# A helical minibinder on a bacterial YcnI-like domain

The binder covered a patch of β-strands and adjoining loops on a bacterial YcnI-like domain-containing protein, a surface where nonpolar side chains lay among polar and charged ones.

Target sequence: MIRTFARATLAATTLFALAAPAFAHATLEVQEAAIGSGFKAVLRVPHGCGTEATHTVRIQIPEGFFSVKPMPKAGWDLETVTGPYQNTYLNHGTEVAEGVKEIVWSNGNLPNEWYDEFVFRGTFADTLEPGKFYFPAIQECANGEEAWIDTDETGDMPAPSLTLVPAASGAGH

Starting binder, 70 residues: SPPTKEEEKLDIYRRFFENAIQSGDFKLGQAFFKAIMAQFADSDDPVVRAKAARVRVAFEAAKREHERRQ

Predicted complex (target, then binder):
Amino acid sequence: MIRTFARATLAATTLFALAAPAFAHATLEVQEAAIGSGFKAVLRVPHGCGTEATHTVRIQIPEGFFSVKPMPKAGWDLETVTGPYQNTYLNHGTEVAEGVKEIVWSNGNLPNEWYDEFVFRGTFADTLEPGKFYFPAIQECANGEEAWIDTDETGDMPAPSLTLVPAASGAGH
Amino acid sequence: SPPTKEEEKLDIYRRFFENAIQSGDFKLGQAFFKAIMAQFADSDDPVVRAKAARVRVAFEAAKREHERRQ
Repeated sequence: MIRTFARATLAATTLFALAAPAFAHATLEVQEAAIGSGFKAVLRVPHGCGTEATHTVRIQIPEGFFSVKPMPKAGWDLETVTGPYQNTYLNHGTEVAEGVKEIVWSNGNLPNEWYDEFVFRGTFADTLEPGKFYFPAIQECANGEEAWIDTDETGDMPAPSLTLVPAASGAGH
Repeated sequence: SPPTKEEEKLDIYRRFFENAIQSGDFKLGQAFFKAIMAQFADSDDPVVRAKAARVRVAFEAAKREHERRQ
């Protein structure tokens, strides 16, 4: 009777299972950025609302990420909500006191079975503190929504985030 | 001082609410208002309660403006 090897196969199965949950959430492609840097944010959207297609993606732009420009997306309408910032920022010596506070891609059709990305650029203020920086996002479907807005990492619907780090003083080590 | 985790969550909802009202999307603004009241109006944190109460004041003003347009 050959029954001696059942335990070795369970370890390999466990390692594979750890990869699957990471694709369930709307997340940023790059999750680290230097304070004071220009940054291209890529929101990854891996599924719809239950089984429904995504027709609208909305991203909140928090204070401290400024001079924001969203990327147009073929097959989607693009709108922004603009207004005054709480602070005045400097962009290459020019004062910036207002800009984009929310980006909305709408009237699209991203089937639940398909993956897509939503892209925007901006600058992190040099006055920001190191730590987590969130881009809360909402997917809207025909009969529901997925609100990725929790800032508690143990929550079911975490907001897309990155870690802000101090600017490297030449070497980046 | 830095905000608590609860205050951060409220501020996220509040910004979506404000942006919806600014955009003239009253139904979306009302949905965020209801979510804010349900989660934060009775918070044990007086800073959070005060912020939620200000959202209520802002929503009541937006509702009066919306009804005027009807």

Binder helix 1 ran from the target's Ile149 and Pro136, past Gln60 and Glu102, to Val81 and Thr82. Helix 2 rested against the target's Arg58 and Ile138. Nothing was measured in a laboratory: every structure and every effect was computed. Each variant was compared with the incumbent, the best design up to that point.

1. Q22F, in helix 1, was computed to be strongly unfavorable. The binder's Gln22 had formed a hydrogen bond with the backbone of target Thr82, which a phenylalanine side chain cannot do. That loss may have contributed, but the variant could not be placed reliably on the target, so the cause remained uncertain.

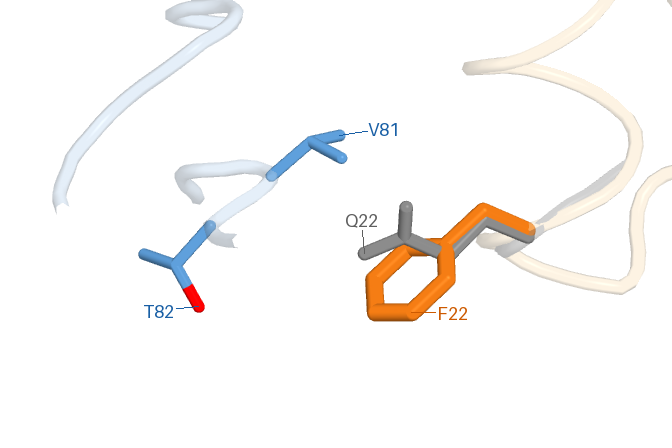
Q22F is laid onto the earlier design's pose, with the old side chain in gray, the new one in orange, and target Val81 and Thr82 in blue. In every panel, a dashed line is a polar contact in that particular model; a bond that most other predictions lack is treated as absent in the text.

2. With F16H, also in helix 1, the binder was predicted to bind far more weakly. Its Phe16 had sat against target Gln60, Glu102, Pro136 and Ile138, and no dependable binding mode emerged without it. Histidine kept a ring, but probably one too small and polar for the proline and isoleucine beneath.

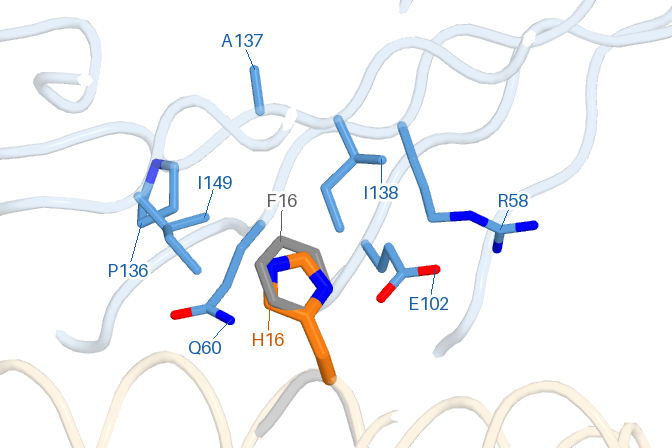
F16H is overlaid on the earlier pose, among target Gln60, Glu102, Pro136 and Ile138.

3. K9Y, nearer the start of that helix, was computed to be highly unfavorable. Binder Lys9 had only grazed target Thr151, yet the tyrosine variant had no well-defined position on the target. So faint a contact did not explain so large an effect.

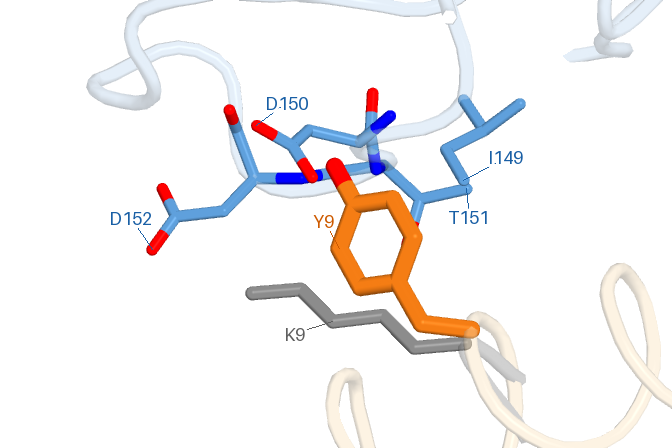
K9Y is overlaid on the earlier pose, near target Ile149, Asp150 and Thr151.

4. The F16L variant was predicted to bind much more weakly, and its placement was uncertain. Leucine preserved the nonpolar character of binder Phe16, which suggested that hydrophobicity alone was not enough over target Pro136 and Ile138.

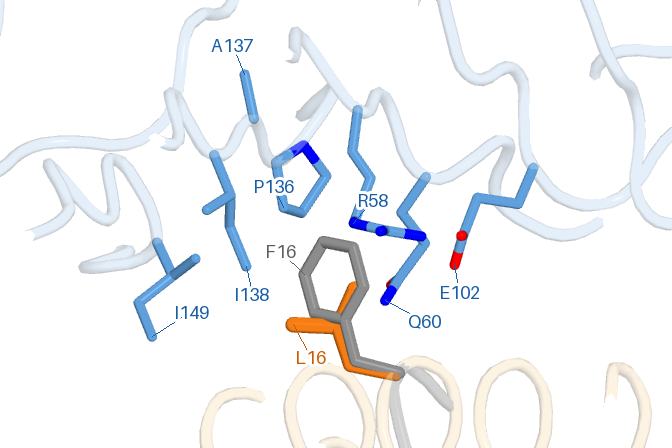
F16L is laid onto the earlier pose, with target Gln60, Pro136 and Ile138.

5. For F16M, the computed effect was strongly unfavorable, and no reliable complex resulted. Methionine was long and flexible, but presumably could not replace the broad, flat face with which binder Phe16 had spanned four target residues.

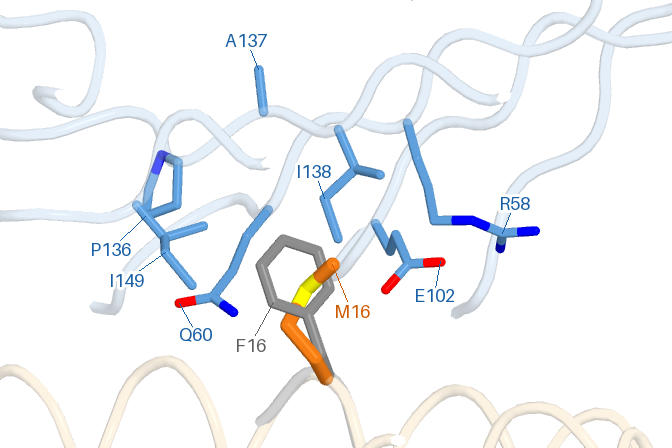
F16M appears on the earlier pose, beside target Glu102, Pro136 and Ile138.

6. I12Q, one helical turn away, was predicted to weaken binding greatly. Binder Ile12 had nestled against target Pro136 and Ile149 while its backbone hydrogen-bonded to Gln60. The variant found no convincing position, plausibly because a polar amide suited those nonpolar loop residues poorly.

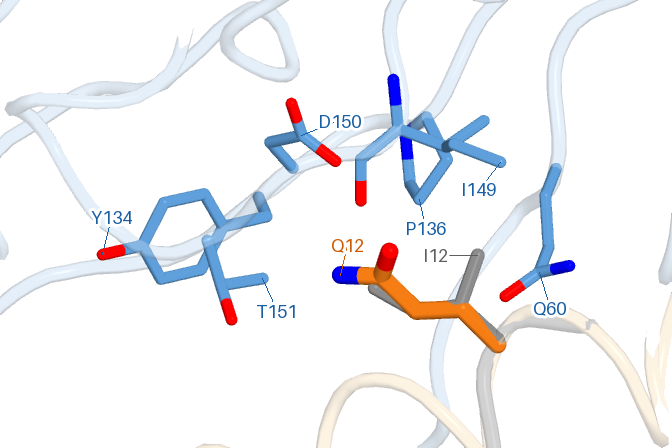
I12Q is overlaid on the earlier pose, with target Gln60, Pro136 and Ile149.

7. I12Y was computed to be very unfavorable, leaving the binding mode unresolved. Tyrosine offered ample surface, but its long, rigid side chain may not have fitted where isoleucine had met target Pro136 and Ile149.

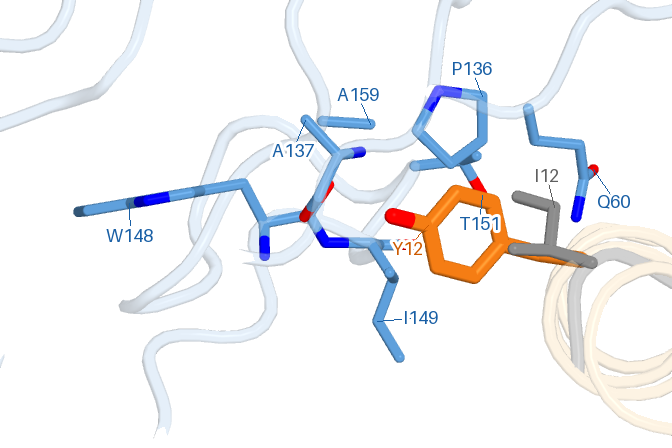
I12Y appears on the earlier pose, near target Pro136, Ile149 and Thr151.

8. The I12A variant was predicted to bind far more weakly and gave no trustworthy arrangement. A methyl group was probably too short to cover target Pro136 and Ile149. Together, the substitutions at binder position 12 pointed to a need for both moderate size and nonpolar character. The starting design remained the incumbent.

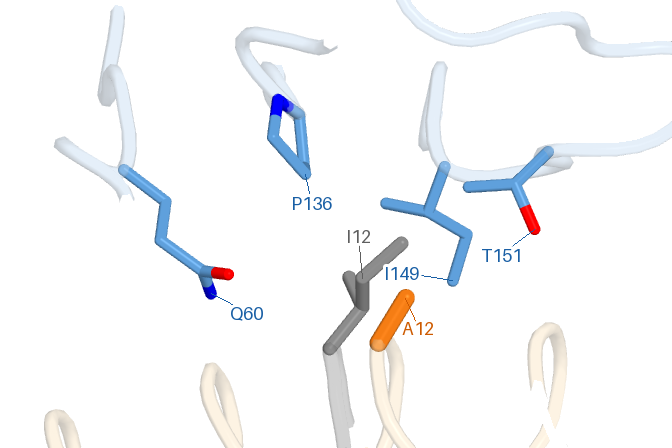
I12A is shown with target Gln60, Pro136, Ile149 and Thr151.

9. L28F, in helix 2, was computed to be favorable. Binder Leu28 had leaned on target Arg58, and phenylalanine kept that contact while also reaching Glu140. Aromatic rings can lie along the long side chains of charged residues, which may explain the gain. This variant became the incumbent.

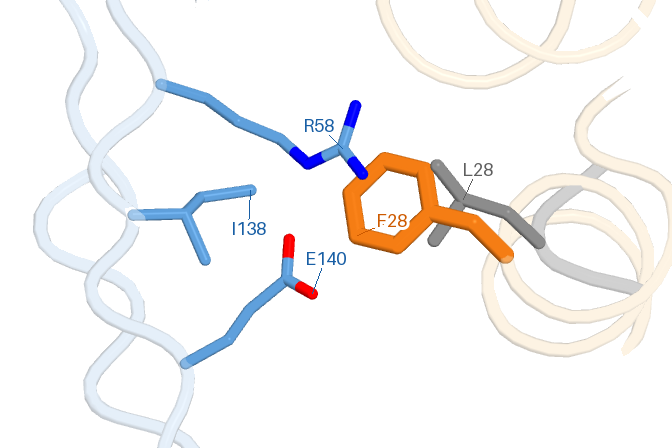
L28F is shown with target Arg58, Ile138 and Glu140.

10. F16Q was predicted to make binding much weaker. In the incumbent, Phe16 contacted target Gln60, Glu102, Pro136, Ile138 and Ile149. Glutamine merely brushed Pro136, Ile149 and Thr151, and the binder adopted a different pose. As with histidine, leucine and methionine, the likely deficit was a large nonpolar ring.

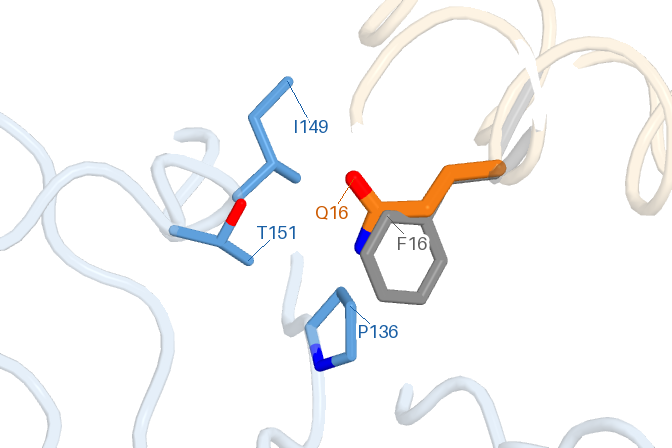
F16Q is shown with the old binder laid onto the new pose, near target Pro136, Ile149 and Thr151.

11. E8H, early in helix 1, was computed to be strongly unfavorable. The incumbent's Glu8 hydrogen-bonded to target Thr151, whereas histidine hardly reached it. The binder shifted, and its Gln22 lost the hydrogen bond to target Thr82, suggesting that a change at one end could unseat the whole helix.

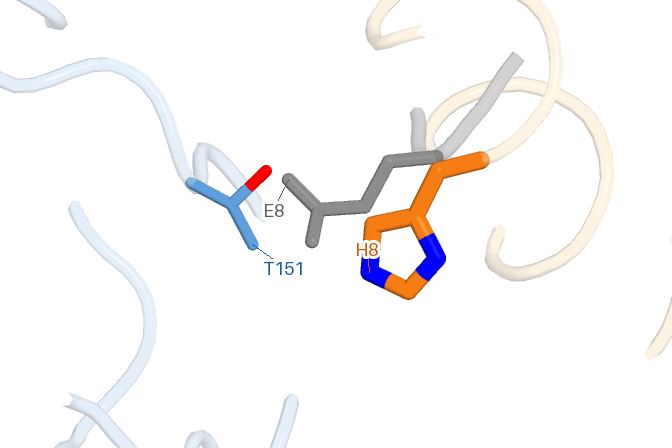
E8H is shown beside target Thr151.

12. With A35K, in helix 2, the binder was predicted to bind more tightly. Its Ala35 had made no consistent contact, but lysine reached target Glu145 and formed a salt bridge, the probable source of the gain. Elsewhere, binder Phe28 added contact with target Ile138, while binder Glu8 lost its hydrogen bond to target Thr151. Lys35 was carried forward with Phe28.

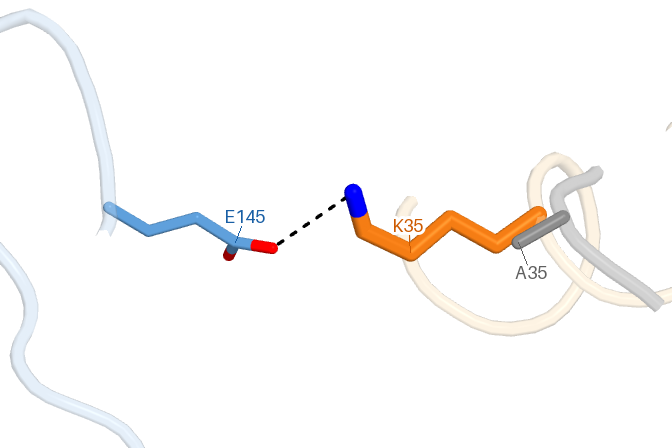
A35K is shown beside target Glu145.

13. The computed effect of S23L, late in helix 1, was favorable. Binder Ser23 had scarcely met target Val81, whereas leucine settled against both Val81 and Glu79. Binder Phe16 also gained contacts with target Arg58 and Ala137. The added packing apparently outweighed the loss of the hydrogen bond from binder Gln22 to target Thr82, and Leu23 joined the incumbent.

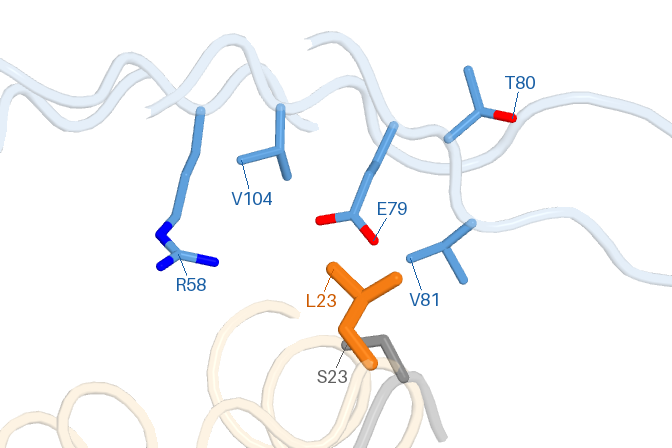
S23L is shown with target Arg58, Glu79, Val81 and Val104.

14. The L23R variant was predicted to bind more weakly. Arginine kept contact with target Val81, reached Val104 and formed a salt bridge with Glu79, and binder Gln22 regained its hydrogen bond. However, the new positive charge lay close to target Arg58. Binder Phe16 also lost its packing against target Arg58 and Ala137, as did binder Lys35 against target Glu145. Repulsion and poorer packing seemed to cost more than the new bonds supplied, so Leu23 stayed.

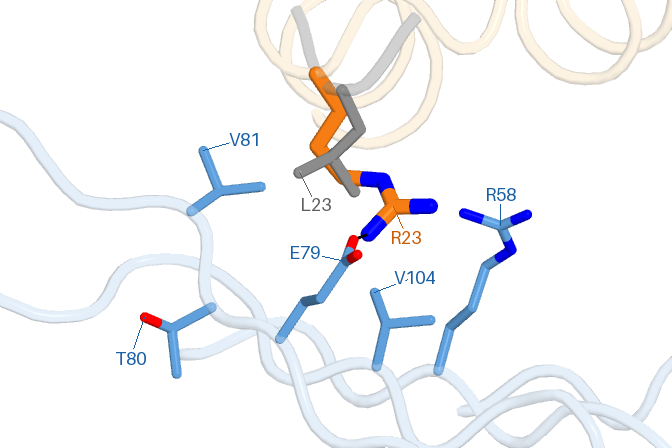
L23R is shown among target Arg58, Glu79, Val81 and Val104.

15. F32L, in helix 2, was computed to be favorable. Binder Phe32 had rested on target Ile138, while the smaller leucine only skimmed it. The contacts offered no explanation for the improvement, and Leu32 was carried forward.

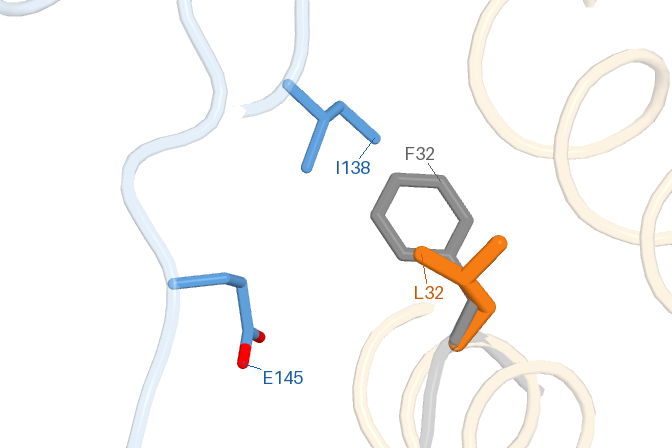
F32L is shown with target Ile138 and Glu145.

16. Y13W, in helix 1, was computed to be about neutral. Tryptophan lay against target Ala147 and Ile149 just as tyrosine had, although binder Lys5 lost a hydrogen bond to the backbone of target Thr151. Either aromatic side chain appeared adequate here, and the incumbent kept Tyr13.

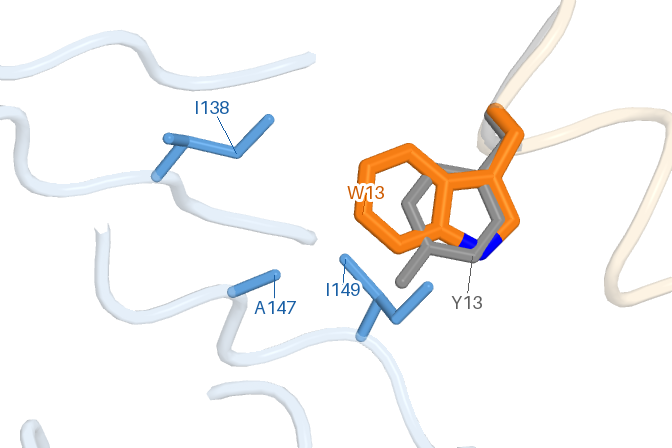
Y13W is shown with target Ile138, Ala147 and Ile149.

The best design overall combined S23L, L28F, F32L and A35K, and was predicted to bind far more tightly than the starting design.

Final binder: SPPTKEEEKLDIYRRFFENAIQLGDFKFGQALFKKIMAQFADSDDPVVRAKAARVRVAFEAAKREHERRQ

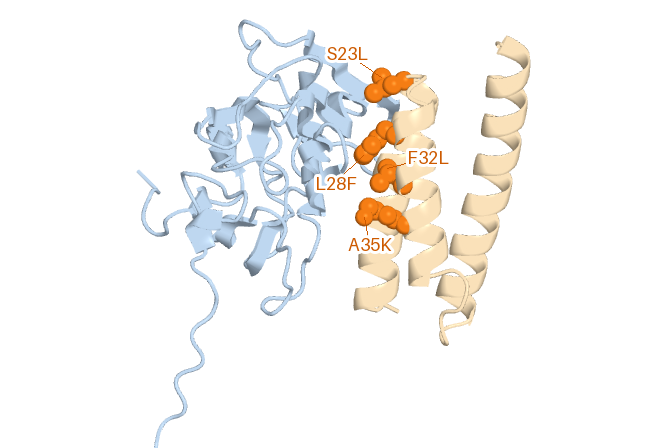
The whole final complex is shown with the target in pale blue, the binder in pale orange, and the side chains that differ from the start as orange spheres.

What did this target want from a binder? The predictions favored a nonpolar center on helix 1, with the ring of Phe16 over target Pro136 and Ile138, and the branched Ile12 against target Pro136 and Ile149. Flanking these were an aromatic residue at binder position 13 and a leucine at 23, the latter on target Val81. On helix 2 they favored Phe28 across target Arg58 and Glu140, leucine over phenylalanine at 32, and a positive Lys35 opposite target Glu145.

Polar contacts lined the final modelled interface: binder Glu8 with target Thr151, binder Lys9 with target Asp150, binder Asn19 with target Glu102, and binder Asp25 with target Arg58. The predictions argued against replacing the binder's Phe16 or Ile12, against the rings tried at its positions 8, 9 and 22, and against a positive charge at position 23, close to the target's Arg58.